Changing a nanobody against a YdhG-like protein from Lactobacillales

The nanobody covered a patch of beta strands, bordering loops and adjacent helix on a YdhG-like domain-containing protein from Lactobacillales. That surface had tyrosines, methionine and alanines in the middle and positively charged side chains toward one side. All structures and effects here were computed, by comparing predicted interfaces, and none was measured.

Target sequence: MEMIKITDYLAQVAPEHQALMEELYHYLQSLMPVGVTETISYQMPAFYLGKPVVYFAAAKKHWGLYPTPGPIAHFAEELAKYPTSKGAIRFSYTEPLPKELLAKIVSYRLTEIKAAN

Starting nanobody (VHH, 123 residues): QVQLQESGGGLVQAGDSLRLSCAASGRTGIIYTMGWFRQAPGKEREFVAASGMDTYYADSVKGRFTISRNNAKNTVYLQMNSLKPEDTAVYYCVASSDPGFDDQVRESDFDYWGQGTQVTVSS

Backbone model:
């Protein structure tokens, strides 16, 4: 089996960011219903429920959440204070995880996936 | 610190093919995107191709150039077919620690740059 575990990815994150990225991983994992799988896609951690739920990544100067474009468009007003693109939201390493916002984004995406089935 | 080492440049005839390679070495950080820029004599550097979450090509090379990667070796390749004298340039390997771009790929999106390899296409 190829290396596909998110814990293998976390070991490669810069040491100064590992604690925050481990906290993020465990928090996102806690938001996932039964049936969600974990993988590495595009060299990024990914959660899947038949379709992508969310990716995350530790970049050099920020970390990012990649929830697909739907949630970003839906939460545009709440995301106004963050740098965003069509499919990405950037977060500072120096701020605590915005857990309430992350939970809203993941919940909305899970609803999208279930509605499409 | 990441180091990018290009190889495979050289002198070829118009219509020929050439394959560039670029290997990343150094620190163990994650490189999400690798690609190529080029600079012809007397011109500004221009984007050629990049491979990350998506694959991007400059219009001038679409259909002739193919970018590919071997992630296990941290290596990116540029297969250049149907080469033209206009493709003559120094080709720079680039890499980014950011997986996401907007629709436009810019020089500022890349953290690491190689030394460049010369490609010369004679008529």
């Amino acid at each position: 089996m190829e290396m596909i575990k998110i814990t293998d990815y976390l070991a490669q994150v810069a040491p100064e960011h590992q604690a925050l990225m481990e906290e993020l991983y465990h928090y996102l994992q806690s938001l996932m219903p039964v049936g969600v799988t974990e993988t590495i896609s595009y060299q990024m951690p990914a959660f899947y429920l038949g379709k992508p739920v969310v990716y995350f990544a530790a970049a050099k100067k920020h970390w990012g959440l990649y929830p697909t474009p739907g949630p970003i468009a839906h939460f545009a007003e709440e995301l106004a204070k963050y740098p965003t693109s069509k499919g990405a939201i950037r977060f500072s390493y120096t701020e605590p995880l915005p857990k309430e916002l992350l939970a809203k984004i993941v919940s909305y995406r899970l609803t999208e996936i279930k509605a499409a089935n | 610190q990441v180091q990018l080492q290009e190889s495979g440049g050289g002198l070829v005839q118009a219509g020929d093919s050439l394959r560039l390679s670029c290997a990343a070495s150094g620190r163990t950080g994650i490189i999400y995107t690798m690609g190529w820029f080029r600079q012809a004599p007397g011109k500004e550097r221009e984007f050629v191709a990049a491979s990350g979450m998506d694959t991007y090509y400059a219009d001038s090379v679409k259909g002739r150039f193919t970018i590919s990667r071997n992630n296990a070796k941290n290596t990116v390749y540029l297969q250049m077919n149907s080469l033209k004298p206009e493709d003559t340039a120094v080709y720079y390997c680039v890499a980014s620690s950011d997986p996401g771009f907007d629709d436009q790929v810019r020089e500022s999106d890349f953290d690491y740059w190689g030394q460049g390899t010369q490609v010369t296409v004679s008529s």

Numbering ran sequentially along each chain, without an antibody scheme. At the start, the binder's CDR1 loop set Ile30 and Tyr32 beside the target's Tyr9. Met53 in CDR2 and Pro99 in CDR3 both touched target Met44 and Tyr66, and binder Asp98 formed a salt bridge with target Arg90. A script chose the changes, and each mutant was compared with the template, meaning the best design up to then.

I31V, in CDR1, was expected to hurt badly. Ile31 had hydrogen-bonded to the target's Gln43 through its backbone, and the mutant could not be placed reliably on the target. Valine has the same backbone and just one carbon fewer, so the contact did not explain the result. The starting design remained the template.

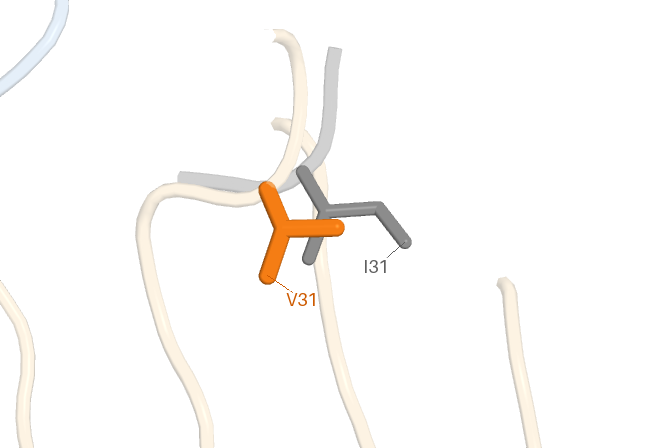
I31V, with no target residue near enough to draw; close-ups show the old side chain in gray, the new one in orange and target residues in blue. The close-ups each come from a single predicted structure, whose polar contacts are dashed; the text goes by what most predictions agree on, which may be fewer bonds.

I30Y+G52R+S97T, spanning all three CDRs, was expected to hurt. Tyr30 kept the target's Tyr9 but traded Gln12 for Met3 and Gln43. Arg52 found no lasting partner, and Thr97 hydrogen-bonded to the backbone of target Lys60. The binder shifted, gaining some contacts while its Tyr32 lost hydrogen bonds to Tyr9 and the Ala58 backbone. That disturbance may have been the cost, though no single change could be blamed.

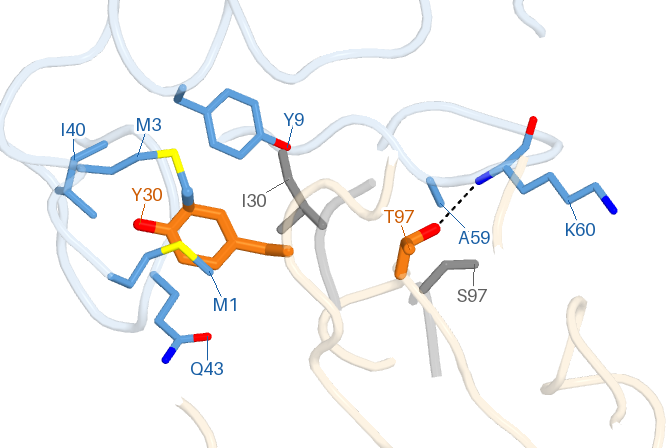
I30Y and S97T, with target residues including Met3, Tyr9, Gln43 and Lys60.

For G29E+D98I+Y112F, the expected harm was severe. No dependable binding position emerged. Binder Gly29 and Tyr112 had only grazed the target's Gln12 and Lys60, respectively, whereas Asp98 in CDR3 had paired with Arg90. Isoleucine cannot make that salt bridge, which made D98I a plausible cause, though not an isolated one.

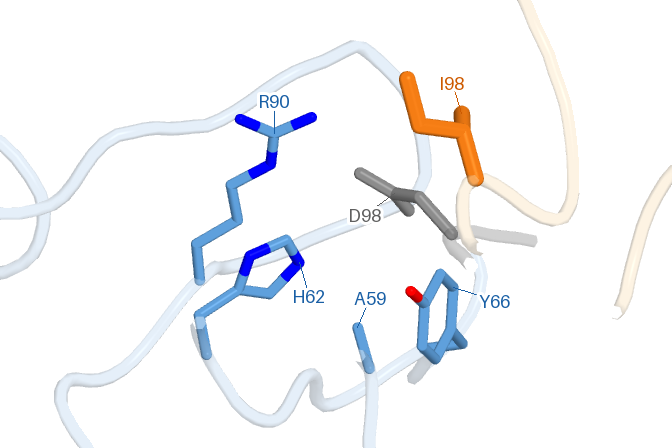
D98I laid onto the earlier design's pose, with target Ala59, His62, Tyr66 and Arg90.

M53W, in CDR2, was expected to hurt a great deal. Met53 had nestled against the target's Tyr42, Met44 and Tyr66, and with tryptophan the model settled on no trustworthy complex. A slim, flexible side chain can bend around such neighbors, and a rigid double ring probably could not.

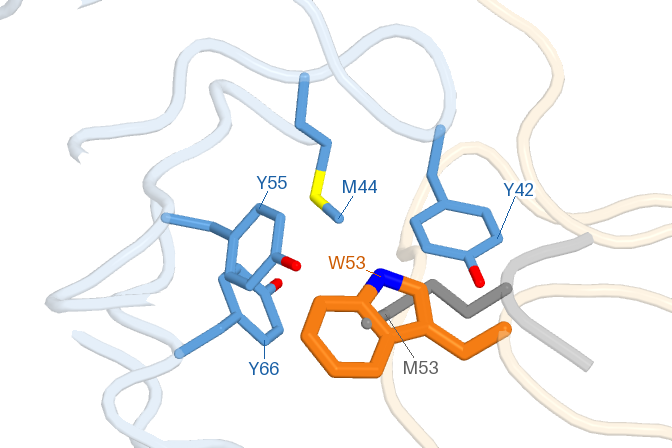
M53W beside target Tyr42, Met44, Tyr55 and Tyr66.

With I30T, predicted binding suffered heavily. Ile30 in CDR1 had rested on Tyr9 and Gln12 of a target helix, while the mutant's placement was uncertain. Threonine is branched like isoleucine but smaller and polar, suggesting that this spot needed a nonpolar cover for the target's tyrosine ring.

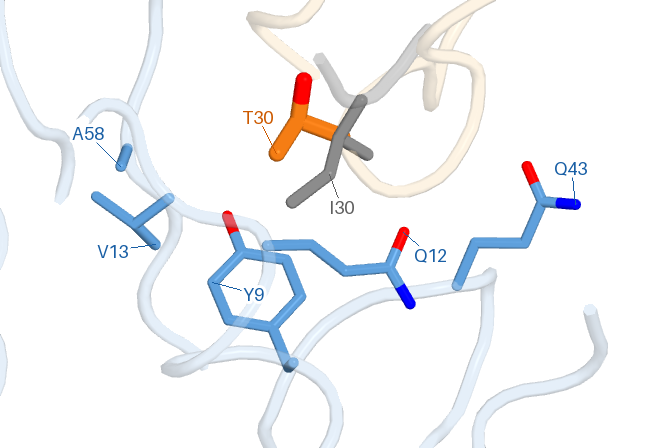
I30T with target Tyr9, Gln12, Val13, Gln43 and Ala58.

G100I, in CDR3, was expected to help, and this mutant became the template. Gly100 had brushed the target's Tyr66 and Arg90, and isoleucine made no persistent contact at all. Next door, however, the backbone of binder Phe101 gained a hydrogen bond to target Ser85. Replacing a flexible glycine may have steadied the loop in a useful shape.

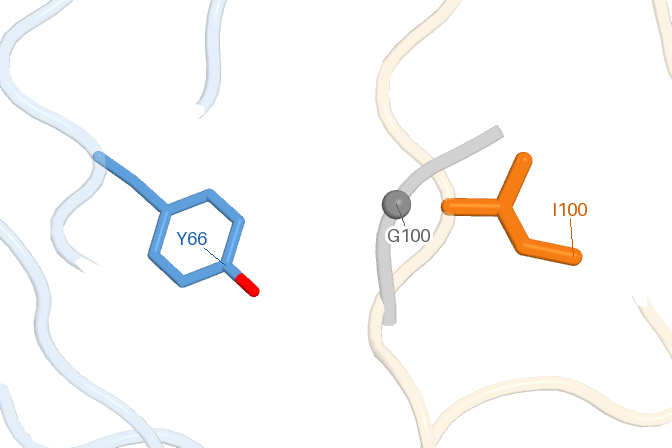
G100I near target Tyr66.

S97F, on this new template, was expected to hurt. Ser97 in CDR3 had lightly touched the target's Ala58, Ala59 and Lys60, and phenylalanine leaned on Lys60 alone. Binder Ile31 and Tyr112 gained hydrogen bonds, but Asp98 lost touch with target Ala59, and Ile30 with Gln12. The ring possibly nudged its neighbors out of place.

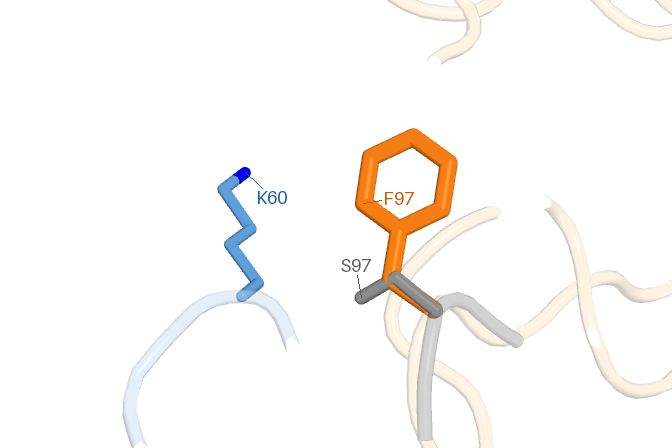
S97F next to target Lys60.

The expected effect of S97L was also harmful. Leucine likewise lay against target Lys60, while binder Met53 left Tyr55 and Phe101 lost its backbone bond to Ser85. Both large hydrophobic replacements for serine had gained a local contact and lost others, suggesting little room for bulk here.

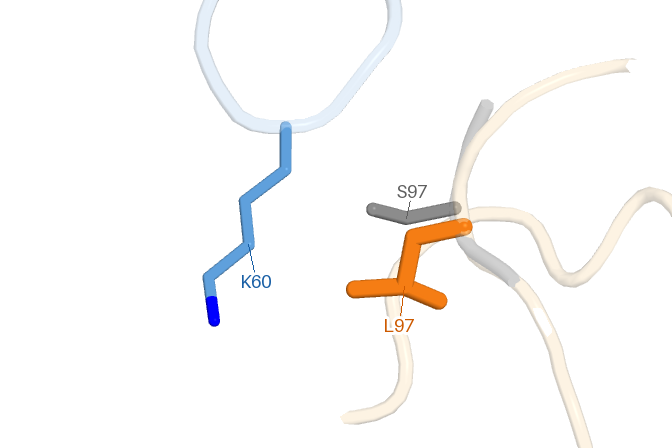
S97L next to target Lys60.

Y32R+S97M+F101M was expected to hurt severely. Tyr32 in CDR1 had touched the target's Tyr9, Gln43, Met44, Ala57 and Ala58, hydrogen-bonding to Tyr9 and the Ala58 backbone. Phe101 had lain on target Gly87. With both rings replaced by flexible chains and more bulk at position 97, no credible docking remained. Any of the three changes could have contributed.

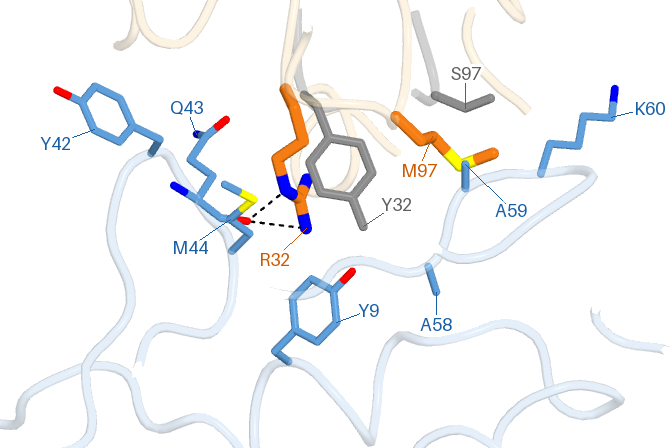
Y32R and S97M, with target residues including Tyr9, Gln43, Met44, Ala58 and Lys60.

D98Y on its own was expected to do major harm. In the template, Asp98 touched the target's Ala59, hydrogen-bonded to His62 and formed the salt bridge with Arg90. The tyrosine mutant had no well-defined position on the target. Together with the earlier mutant containing D98I, this suggested that the site called for a compact, negatively charged group.

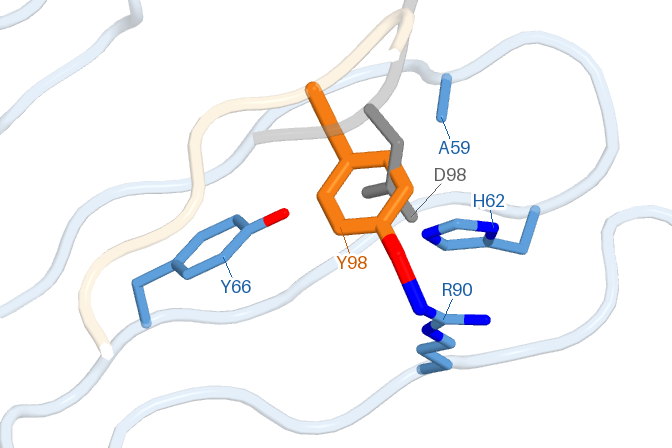
D98Y among target Ala59, His62, Tyr66 and Arg90.

A steep drop in predicted binding followed P99R. Pro99 in CDR3 had sat on the target's strand residues Met44, Ala57 and Tyr66, and the mutant gave no reliable complex. Arginine probably brought too much length and charge to this nonpolar patch, while also giving up proline's restraint on the loop.

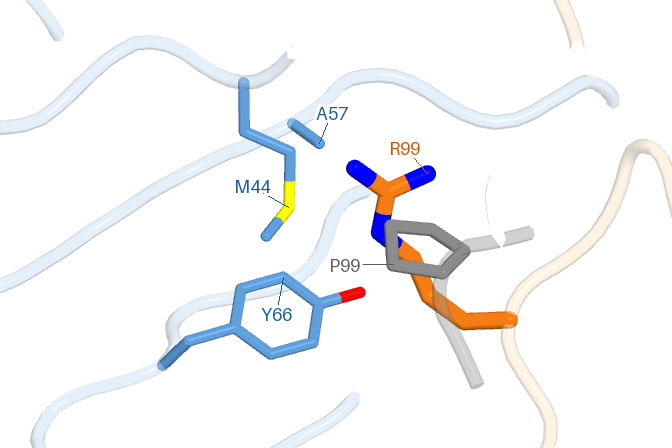
P99R facing target Met44, Ala57 and Tyr66.

M53L was expected to hurt. The template's Met53 reached the target's Tyr42, Met44 and Tyr55, but leucine kept only Tyr42. Binder Ile31 picked up a backbone bond to Gln43, while Phe101 lost its bond to Ser85. Leucine is hydrophobic too, so, as with tryptophan, shape was the likely problem: its shorter, branched chain lacked methionine's reach.

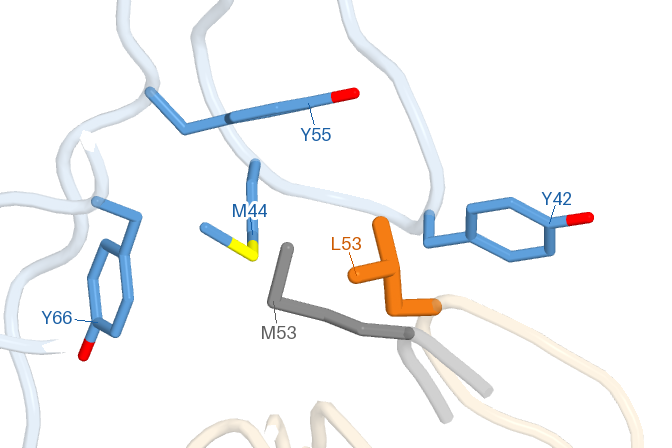
M53L with target Tyr42, Met44, Tyr55 and Tyr66.

For Y32L+M53L+F101L, a large loss of binding was expected. Leu32 kept only the target's Gln43 and Met44, without tyrosine's hydrogen bonds, and binder Ile30 came away from Tyr9. Leu53 lost Tyr55, whereas Leu101 held on to Gly87 and Ser85 and added Tyr66. New hydrogen bonds from binder Arg69 and Ser97 did not compensate. M53L alone had cost less, so the other changes probably added harm, with the contacts pointing toward position 32.

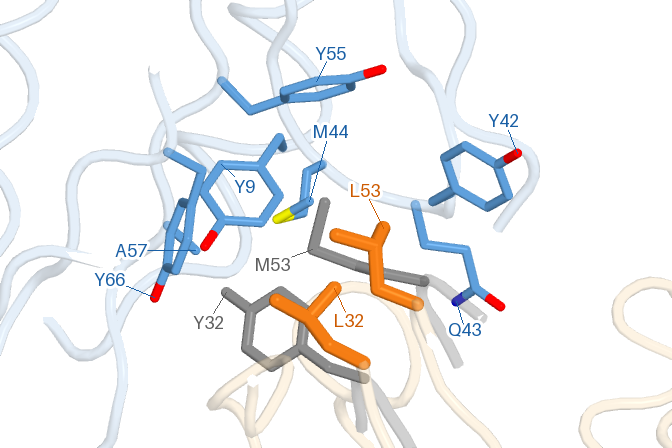
Y32L and M53L, with target residues including Tyr9, Tyr42, Gln43, Met44 and Tyr55.

G52F, in CDR2, was expected to hurt. Glycine had only skimmed target Tyr42, and phenylalanine pressed against both Tyr42 and Met44. But CDR1 rearranged: Ile30 moved from Gln12 toward Met3 and Gln43, and Tyr32 lost its packing with Tyr9 and its bond to the Ala58 backbone. The mutant containing G52R had rearranged similarly, so a large side chain here may have displaced CDR1.

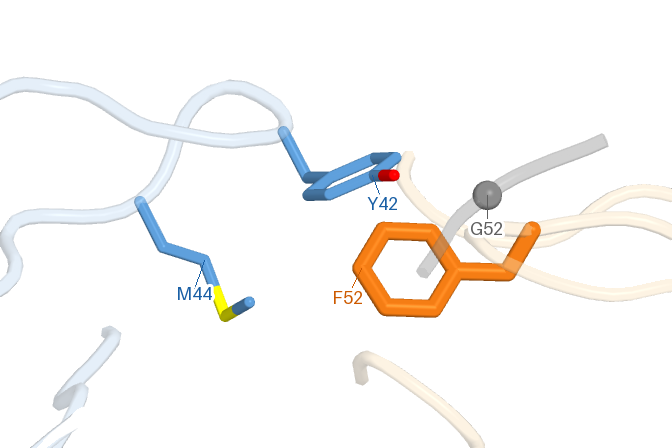
G52F against target Tyr42 and Met44.

F101Y, in CDR3, was expected to help, and it joined G100I in the template. Tyrosine kept phenylalanine's contact with target Gly87 and the backbone bond to Ser85, then added contact with Pro69 and a backbone-to-backbone hydrogen bond with Gly87. Binder Asp102 settled against Ser85 and Ile31 bonded to Gln43, although Ile30 left Gln12. The new hydroxyl had no evident bonding partner, so the gain probably came from better seating of the ring and loop.

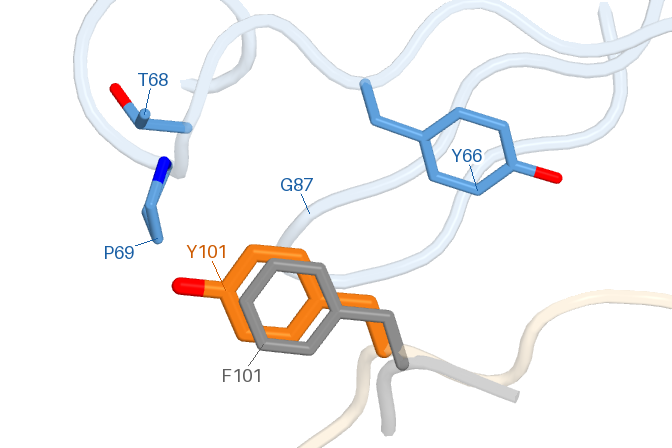
F101Y with target Tyr66, Thr68, Pro69 and Gly87.

D103P, further along CDR3, was expected to weaken binding. Asp103 had formed a salt bridge with the target's Lys86, and proline made no lasting contact. Binder Ile30 regained Gln12, but Asp98 lost its packing with His62, Pro99 left Ala57, and Ile31 lost its bond to Gln43. Both the missing charge and a constrained backbone may have mattered.

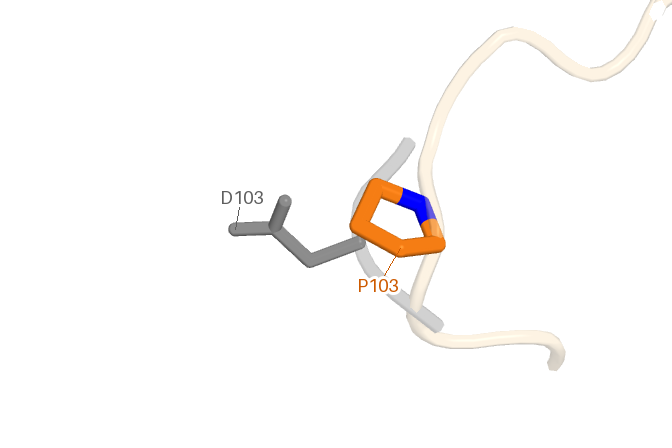
D103P, with the old binder laid onto the new pose and no target residue near enough to draw.

Then came S97G, which was expected to hurt. Glycine grazed the target's Ala58, Ala59 and Lys60 just as serine had. Binder Asn71, in the framework, gained a hydrogen bond to Gln43, while Asp98 lost its packing with His62. Since both adding bulk and removing the side chain had been unfavorable, a small side chain here may have helped position Asp98.

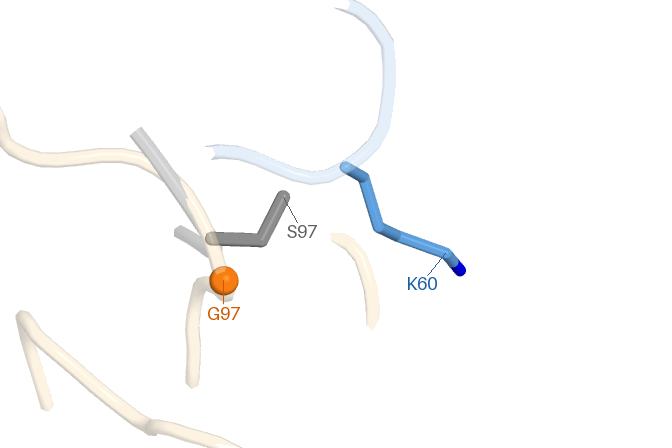
S97G near target Lys60.

G29P+T33V+S97T was expected to help, and all three changes entered the template. Positions 29 and 33 in CDR1 had no steady target contact before or after, and Thr97 made the same faint contacts as serine. Binder Ile30 regained Gln12 and Tyr101 reached Tyr66, while Ile31 lost its bond to Gln43 and Asp98 lost Ala59 and its hydrogen bond to His62. These exchanges did not clearly explain the gain. Proline and valine may have firmed up CDR1, but no change was isolated, and S97T had also appeared in an unfavorable combination.

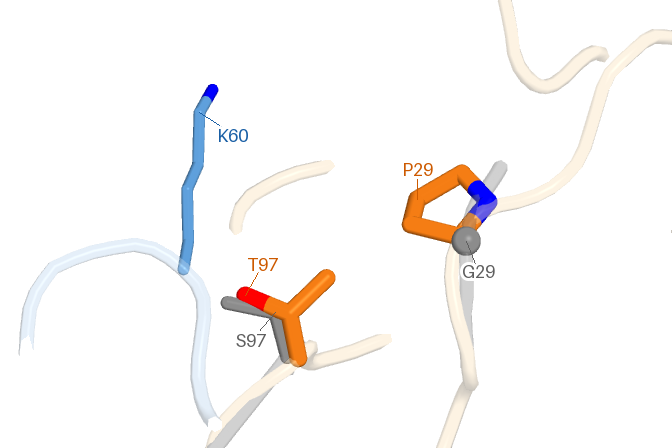
S97T and G29P, with target Lys60.

The best design overall was therefore G29P+T33V+S97T+G100I+F101Y. It was predicted to bind far better than the start, and its interface was modelled with confidence.

Final sequence: QVQLQESGGGLVQAGDSLRLSCAASGRTPIIYVMGWFRQAPGKEREFVAASGMDTYYADSVKGRFTISRNNAKNTVYLQMNSLKPEDTAVYYCVASTDPIYDDQVRESDFDYWGQGTQVTVSS

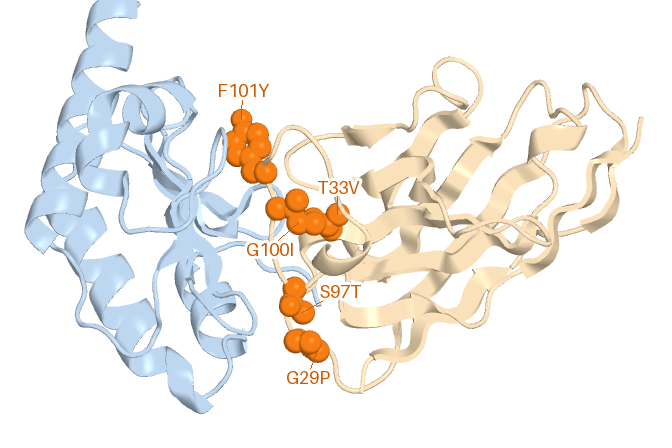
The whole final complex, with the target in pale blue, the binder in pale orange and side chains that differ from the start as orange spheres.

The predictions favored a binder that fitted closely over the target's central tyrosines and Met44. That meant nonpolar Ile30 on target Tyr9 and Gln12, and a ring with a hydroxyl at binder position 32 to pack and hydrogen-bond around Tyr9 and Ala58. It also meant flexible Met53 among the target's Tyr42, Met44, Tyr55 and Tyr66, and compact Pro99 over Met44, Ala57 and Tyr66. Toward the charged side, they favored acidic groups, with binder Asp98 facing Arg90 and Asp103 facing Lys86, which Asp54 also paired with in the final design. At binder position 101 they preferred tyrosine, its ring on target Tyr66 and Gly87 and its backbone bonded to Ser85.

Residues with little direct contact mattered too: the predictions favored isoleucine over valine at binder position 31 and over glycine at 100, glycine at 52, and serine or perhaps threonine at 97. They went against bulk at 52 and 97, tryptophan or leucine at 53, threonine at 30, arginine at 99, and giving up the Tyr32 ring or the aspartates at 98 and 103.